The target is tail assembly chaperone gp38, from Enterobacteriaceae.

Target sequence: MKLKSVKRYYPDDMPFGENIQYFIDENGVDFYSAIEHFNLKYKLCIHPETKVIHSVSEDISKLYPAGFDIVETDNVPYDDIISGKYQFVDNRIIMRTYNEIEITQITNIEKSERLKLANKNIMPLQDAVDLGIATTEEMQKLDAWKKYRVEINRTNTSNSLNISWPLPPNV

Starting binder, a minibinder: DLDRTREDLPLDEQILRWMERNGVDEGVIAIAEEVFSGEFMRAPTEEEERQLEELERAQAEFMKELR

In silico complex, binder last:
């Protein structure tokens, strides 16, 4: 069984109850009426365009179906199935293939987030130094965070998703 | 620790953390938690309708960055 591009809707007669949300696929199939037709162990919410696996449950009632295709399978061979790394294509779970543009976008976001953390920690320490009131401990923390920021900026993000990111200071 | 902000987290956890970092309203984050846990089956209030719309926009923006 498969549902395609499920959306919320407001049926006039509410045959499954009056105080719940209702969902319908692009073919006019109601989600609740379709439940009995799902017979495989795992039910998946997948993104309609990319086929990326968003959520998985053995109990279809635990899925929030709006915004997704709903599909089923008997075999989920990965412990990290809902990490965004996998697609459901031709009734199989496959690992996503990222092009170079997508790799750069993903890794630049990770780099930006690490830089934001460094800047957040540097700013008050730098203020203390600038005012001439920094303690020795604050100067040491500032040095450690500045070194971390330099290492993050120097990290090459253009070639792989397998980046060995510098660790933040233990302060 | 920043080492786990994205790579091995479930996608719903990644989206929740992304929304927090991007200043998404706490009410929208709370409804997202209910949605992702499968616990939001009741008919939404008018405020919850607005929050679901904001959640939809936030998820779409996250997916563009993930693409």
């Amino acid at each position: 069984m498969k549902l395609k591009s499920v959306k919320r809707y407001y049926p006039d007669d509410m045959p499954f109850g009056e105080n719940i949300q209702y969902f319908i696929d692009e073919n006019g199939v109601d989600f609740y009426s379709a439940i009995e037709h799902f017979n495989l162990k795992y039910k998946l919410c997948i993104h309609p365009e990319t086929k990326v696996i968003h959520s998985v449950s053995e109990d279809i009632s635990k899925l929030y179906p709006a915004g997704f295709d709903i599909v089923e399978t008997d075999n989920v061979p990965y412990d990290d199935i809902i990490s965004g790394k996998y697609q459901f294509v031709d009734n199989r779970i496959i690992m996503r293939t990222y092009n170079e543009i997508e790799i750069t976008q993903i890794t630049n976001i990770e780099k930006s987030e690490r830089l934001k953390l460094a800047n957040k920690n540097i700013m008050p320490l730098q203020d203390a130094v600038d005012l001439g009131i920094a303690t020795t401990e604050e100067m040491q923390k500032l040095d450690a965070w500045k070194k971390y920021r330099v290492e993050i900026n120097r990290t090459n993000t253009s070639n792989s998703l397998n980046i060995s990111w510098p660790l933040p200071p233990n302060v | 620790d920043l080492d786990r902000t994205r790579e091995d987290l479930p996608l719903d956890e990644q989206i929740l953390r992304w929304m927090e970092r991007n200043g998404v309203d706490e009410g929208v984050i709370a409804i997202a938690e209910e949605v992702f846990s499968g616990e939001f089956m009741r008919a939404p209030t008018e405020e919850e309708e607005r929050q679901l719309e904001e959640l939809e926009r936030a998820q779409a923006e996250f997916m563009k960055e993930l693409r």

The structures here are computed, and so are the verdicts: "better" and "worse" reflect predicted interface scores, not measured affinities.

The starting design is the first reference, meaning the best design so far. In it, the binder's L11, on helix 2, packs against the target's H54 and G84 and pairs backbone to backbone with the target's I82, while R67, near the chain's end, only grazes the target's R96 and E102. What happens if both are cut back, L11A + R67A? The double mutant is predicted to impair binding, and the starting design stays the reference. The model no longer settles on a trustworthy pose, so there are no new contacts to compare. Alanine offers much less nonpolar surface than leucine, which may be part of the reason, but the pair cannot be separated.

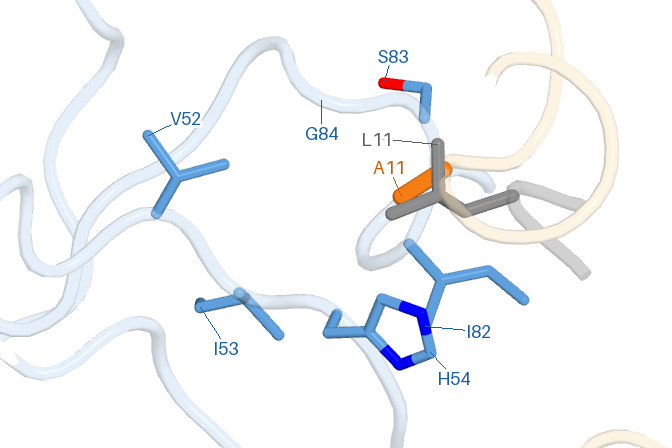
Close-up of L11A, with the old side chain in gray, the new one in orange and the target's V52, I53, H54, I82, S83 and G84 in blue. The close-ups each come from a single predicted structure, whose polar contacts are dashed; a bond that most other predictions lack is treated as absent in the text.

M41 sits in the loop after helix 3, where it pairs backbone to backbone with the target's Q21 and packs on the target's F23 and Y32. L55, on helix 4, has no lasting contact. What does M41K + L55F do? The predicted effect is positive, and large, so this mutant becomes the reference. K41 keeps the backbone pairing, gives up the packing, and its side chain hydrogen-bonds to the backbone of the target's S61 and L63. F55 still has no lasting contact. Elsewhere, the binder's E56 gains a salt bridge with the target's R8, and Q59 now packs on the target's F68. A long, polar, charged side chain plausibly suits exposed backbone, though the gain belongs to the pair.

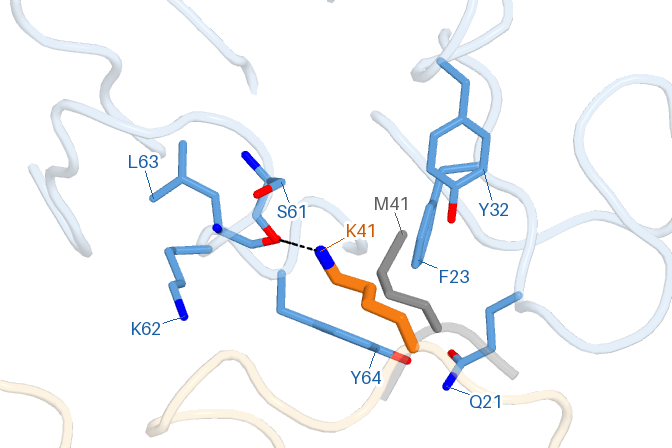
Close-up of M41K with the target's Q21, F23, Y32, S61, K62, L63 and Y64.

In the new reference, Q14 on helix 2 hydrogen-bonds to the backbone of the target's S83, and Q59 on helix 4 hydrogen-bonds to the target's H54 while packing on F68. How does Q14R + Q59M fare? It is computed to be strongly unfavorable, and the reference stands. R14 keeps its hydrogen bond. M59 keeps F68 but loses H54, as might be expected of a side chain with no good hydrogen-bonding group. The binder's R6 also lets go of the target's E110, so the blame is not settled.

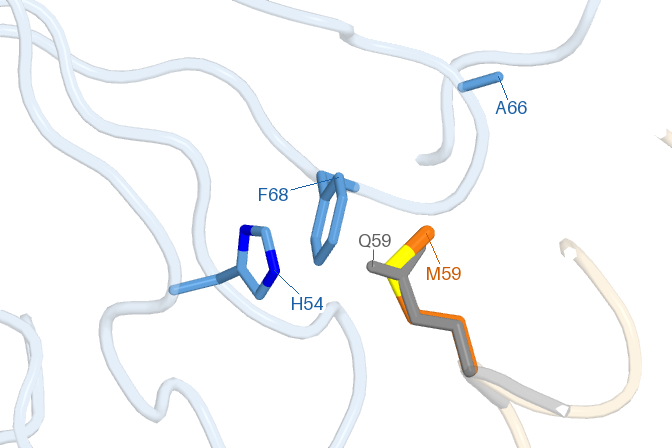
Close-up of Q59M with the target's H54, A66 and F68.

Would leucine do at the same position, in the mutant W18F + Q59L? Binding is predicted to be much impaired, and the swaps are dropped. W18, on helix 2, has no lasting contact with the target, and neither does F18. L59 again packs on the target's F68 without the hydrogen bond to H54. The lost polar contact is a likely contributor, but W18F could matter too, perhaps within the binder itself.

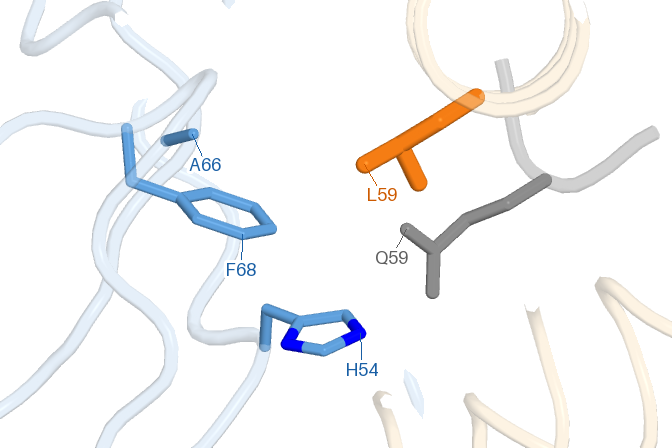
Close-up of Q59L with the target's H54, A66 and F68.

Two swaps can add acid at the edges: D3 on helix 1 merely brushes the target's P168, and A43, in the loop before helix 4, pairs backbone to backbone with the target's N19 and packs on it. Does D3E + A43E help? No, it is predicted to destabilize the complex, and the reference is unchanged. E43 keeps both contacts with N19, while E3 loses its slight touch. Farther off, the binder's R6 loses its salt bridge with the target's E110, and L11 its packing on S83. The contacts at the swapped positions do not explain the result.

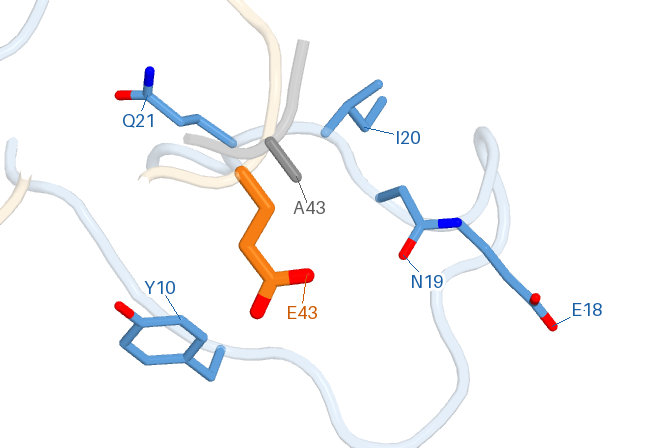
Close-up of A43E with the target's Y10, E18, N19, I20 and Q21.

E7, on helix 1, packs on the target's K85, and E56, on helix 4, forms a salt bridge with the target's R8. What if both acids go, E7T + E56Y? The mutant is computed to be unfavorable and is set aside. T7 shifts to the target's I106 and E110, with a hydrogen bond to E110. Y56 packs on the target's Y64 and A66, but an uncharged ring cannot replace the salt bridge with R8, which may count against it. The binder's Q59 also loses its packing on F68, and the two swaps are not separated.

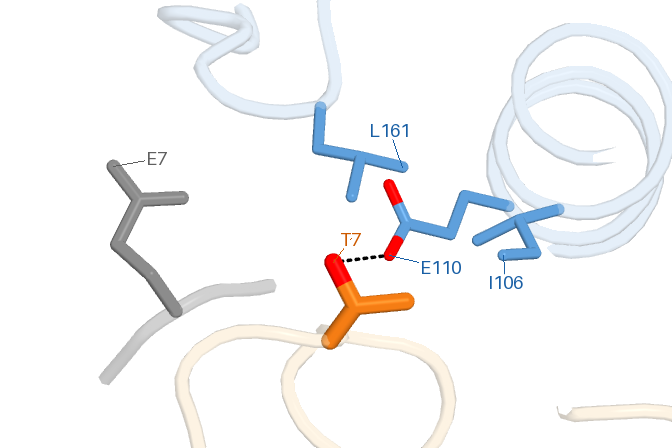
Close-up of E7T, the old binder laid onto the new pose, with the target's I106, E110 and L161.

Position 59 could also take a side chain that is both aromatic and polar. With L9, a loop residue that lightly touches the target's I82 and S83, changed as well, what does L9E + Q59Y do? The predicted effect is negative, and large; the reference holds. Y59 keeps the hydrogen bond to the target's H54 and packs on both H54 and F68, so its own contacts look no poorer. E9 only grazes S83, and the binder's E56 loses its salt bridge with R8. Putting a charge in place of leucine may hurt, but the pair leaves that open.

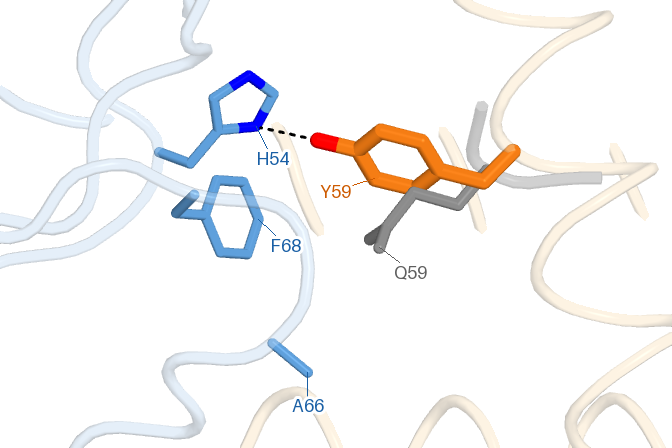
Close-up of Q59Y with the target's H54, A66 and F68.

P10, in the loop before helix 2, packs on the target's I82, and M63, on helix 4, packs on the target's H47, V52 and H54. Is P10A + M63Q tolerated? It is predicted to impair binding, so neither swap is kept. A10 still packs on I82, whereas Q63 only skims H47 and H54. Glutamine is more polar than methionine and probably a poorer match for this largely nonpolar packing, although P10A may share the cost.

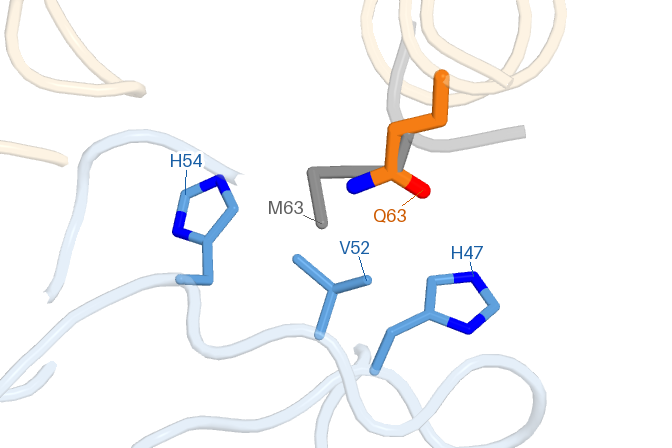
Close-up of M63Q with the target's H47, V52 and H54.

L66 lies near the chain's end, where its backbone hydrogen-bonds to the target's R96. What does L66A do on its own? It is predicted to destabilize the complex, and the reference remains. A66 merely touches the target's R96 and Y98, and the backbone hydrogen bond is gone. The binder's R21 also loses its salt bridge with the target's E113. Since the lost bond was made by the backbone, the smaller side chain probably acts indirectly, through how the chain end settles.

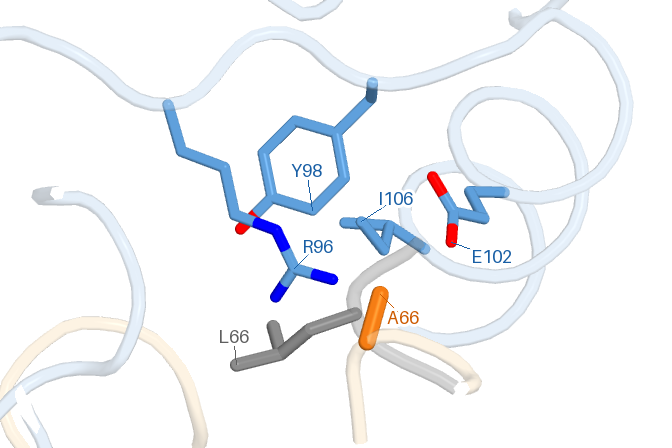
Close-up of L66A with the target's R96, Y98, E102 and I106.

R6, on helix 1, packs on the target's E110 and forms a salt bridge with it. How much is that worth, judging by R6S? Very little, it seems: the mutant is computed to be about level with the reference, which is retained. S6 has no lasting contact with the target. An apparently good charge pair can thus be lost at almost no predicted cost, perhaps because it sits at a flexible or exposed edge.

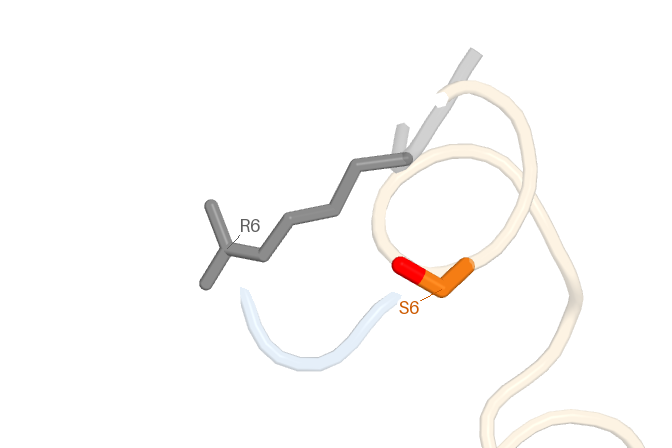
Close-up of R6S, the old binder laid onto the new pose, with no target residue near enough to be drawn.

Can the two loops take stiffer or larger residues, as in L9F + A43P? The predicted effect is essentially neutral, and the reference does not change. F9 only grazes the target's S83. P43 packs on the target's N19 and I20 but loses the backbone pairing with N19, in keeping with proline's limited backbone bonding. Other contacts shift both ways: the binder's D12 gains a hydrogen bond to H54, while P10 loses I82. Gains and losses may cancel.

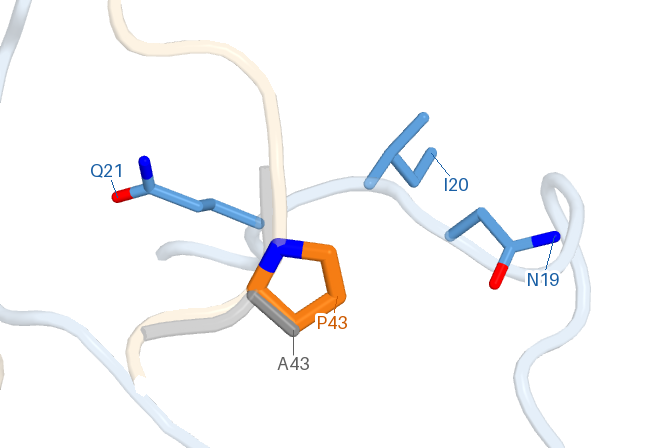
Close-up of A43P, the old binder laid onto the new pose, with the target's N19, I20 and Q21.

What if position 59 carries a positive charge, with Q59R alone? Binding is predicted to be impaired, and glutamine stays. R59 still packs on the target's F68 and trades the hydrogen bond to H54 for one to the backbone of A66. The binder's R6 loses its packing on E110, but R6S suggests that matters little. With a hydrogen bond and the packing both present, the contacts do not really explain the drop.

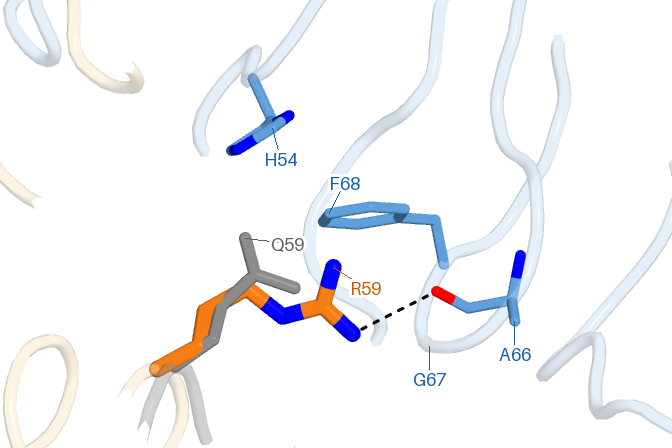
Close-up of Q59R with the target's H54, A66, G67 and F68.

V35, on helix 3, packs on the target's Y64. Does trimming it, V35A, cost anything? On the contrary, the swap is computed to be favorable, and the mutant becomes the reference. A35 still packs on Y64, and the binder's F55 now does so too. F36 packs on the target's H54 and E56 on R8, while R6 loses E110. A likely reading is that a smaller side chain leaves room for its neighbors to reach the target.

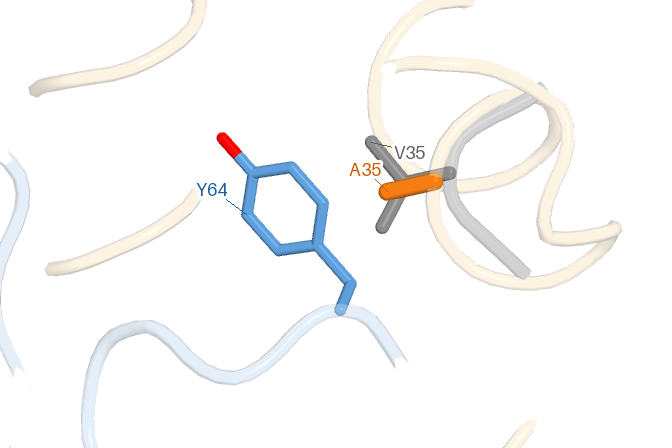
Close-up of V35A with the target's Y64.

Now, does a bulkier side chain at 35 work alongside methionine at 41, in A35I + K41M? This mutant is predicted to impair binding, and the reference keeps A35 and K41. I35 packs on the target's Y64, but the binder's F55 no longer does. M41 keeps its backbone pairing with Q21 and packs on F23 and Y64, yet loses the side chain's hydrogen bonds to the backbone of S61 and L63. Both changes could contribute, and they are not separated.

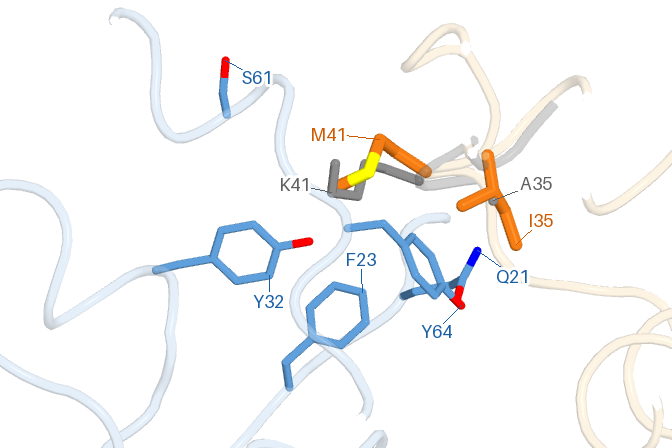
Close-up of K41M and A35I, the old binder laid onto the new pose, with the target's Q21, F23, Y32, S61 and Y64.

I15, on helix 2, barely reaches the target's H54, and F40, in the loop after helix 3, hydrogen-bonds to the target's Q21 through its backbone. What follows from I15L + F40M? The complex is predicted to be strongly destabilized, and the reference stays. M40 keeps the backbone bond, and L15 loses only a light touch. Away from the swaps, the binder's F36 loses H54, E39 its salt bridge with K62, and P44 its packing on Q21. The direct contacts do not account for so large a drop.

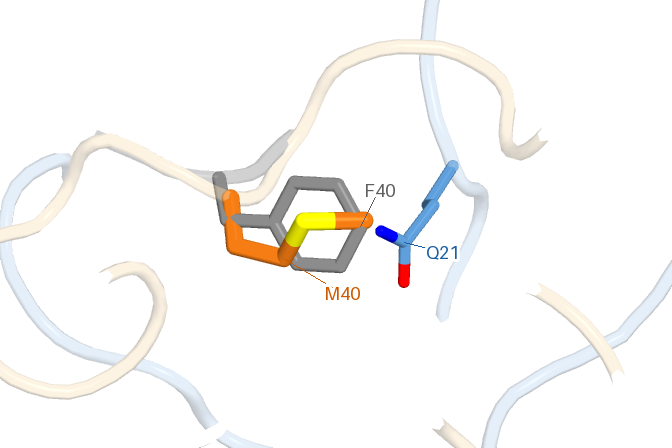
Close-up of F40M, the old binder laid onto the new pose, with the target's Q21.

Two residues lie near the target's H54: D12 on helix 2, without a lasting contact, and F36 on helix 3, which packs on it. What does D12P + F36Y do? It is predicted to improve binding, and the mutant becomes the reference. P12 packs on H54, and Y36 keeps the packing while adding a hydrogen bond to H54. The binder's E56 gains a hydrogen bond to Y64, and Q59 now bonds to the backbone of A66. There are losses too, including E39's salt bridge with K62. Tyrosine, an aromatic with a polar group, plausibly suits histidine, but the credit is shared.

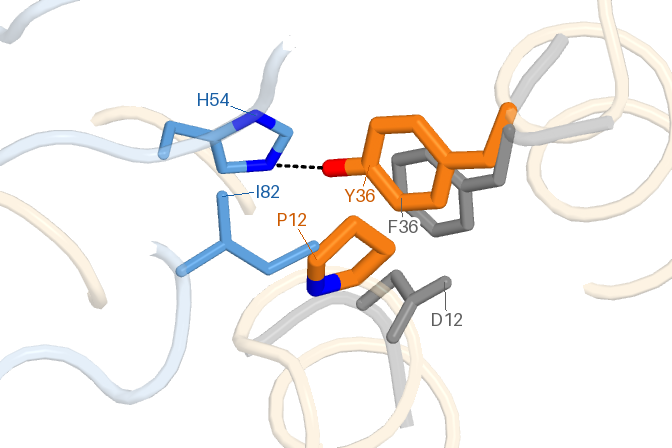
Close-up of F36Y and D12P with the target's H54 and I82.

With Q59 now bonded to the backbone of the target's A66 and packed on F68, how does Q59L alone behave? It is computed to be strongly unfavorable, so the reference stands. L59 keeps the packing on F68 but not the hydrogen bond, which leucine's side chain cannot make. The binder's F55 also loses Y64. Here the large drop follows from the one swap.

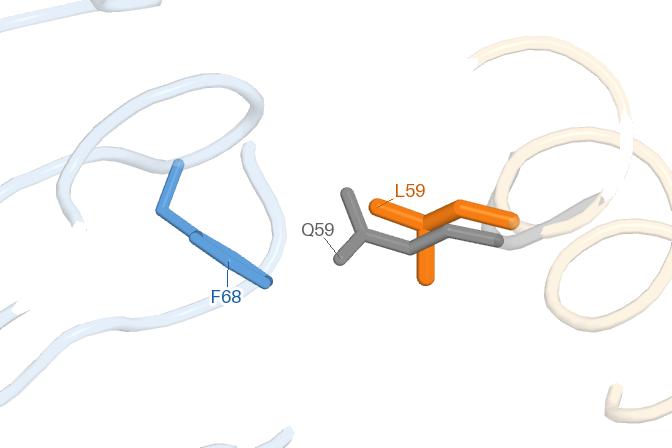
Close-up of Q59L, the old binder laid onto the new pose, with the target's F68.

Is methionine any easier to accept there, paired with histidine at 35, as A35H + Q59M? The predicted effect is negative, and again large; both swaps are discarded. H35 still packs on the target's Y64, and M59 on F68, but the hydrogen bond to the backbone of A66 is lost. The binder's P12 also comes away from H54. Losing the polar contact at 59 is a reasonable suspect, with the share due to H35 unknown.

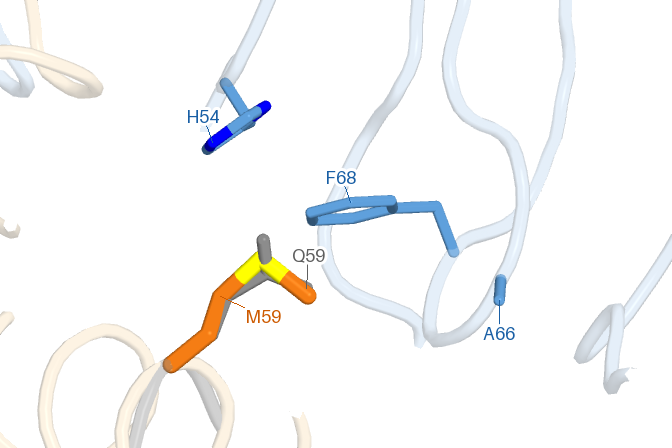
Close-up of Q59M, the old binder laid onto the new pose, with the target's H54, A66 and F68.

R42, in the loop after helix 3, only lightly touches the target's N19, I20 and Q21. What is the result of R42Y + Q59I? Binding is predicted to be heavily impaired, and the reference is kept. Y42 gains a backbone hydrogen bond to Q21, while I59 packs on the target's F68 without the bond to A66. The binder's M63 also loses F68, and R67 its backbone bond to R96. The nonpolar side chain at 59 probably contributes, though R42Y cannot be cleared.

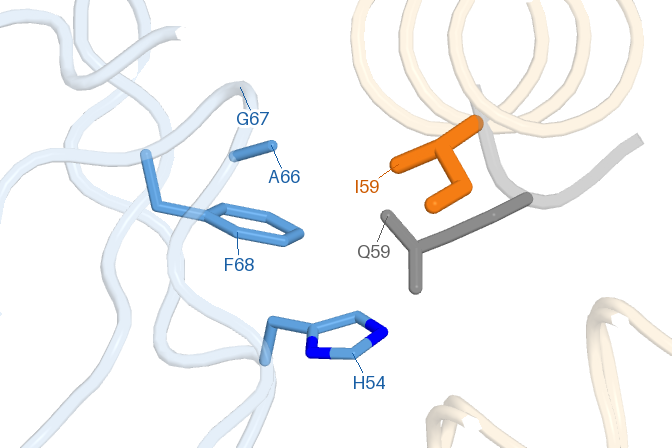
Close-up of Q59I with the target's H54, A66, G67 and F68.

The best design overall is therefore the one carrying M41K, L55F, V35A, D12P and F36Y, predicted to be far better than the starting design.

Final binder sequence: DLDRTREDLPLPEQILRWMERNGVDEGVIAIAEEAYSGEFKRAPTEEEERQLEEFERAQAEFMKELR

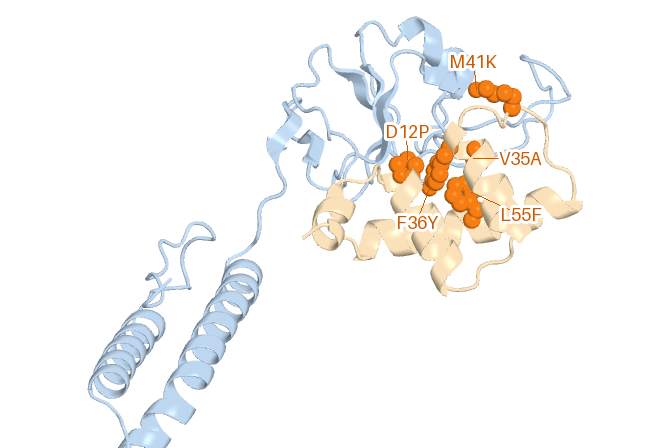
The whole final complex, with the target in pale blue, the binder in pale orange and the side chains that differ from the start as orange spheres.

What does this target want from a binder? The predictions favor glutamine at 59, beside the target's F68 and A66. Every replacement tried there is worse, and arginine and leucine are so on their own. Nonpolar side chains lose the hydrogen bond, but tyrosine and arginine keep one and still fall short, so bonding is not the whole story.

Near the target's Y64, a small residue at 35 is favored: alanine beats valine by itself, while isoleucine and histidine appear only in losing pairs. That seems to leave room for F55 and E56, and E56 can also pair its charge with R8. Around H54, the favored set is a packing proline at 12 and a tyrosine at 36, supported only as a pair. At 41, lysine reaching the backbone near S61 looks better than methionine, though each comparison includes another swap.

Nonpolar side chains appear to suit 11, against H54, S83 and G84, and 63, against H47, V52, H54 and F68; both rest on paired swaps. Leucine at 66 has support from a swap made alone. The charge at position 6 seems dispensable. What to avoid, on these predictions, is replacing Q59, adding bulk at 35, or trading away nonpolar packing at 11 and 63.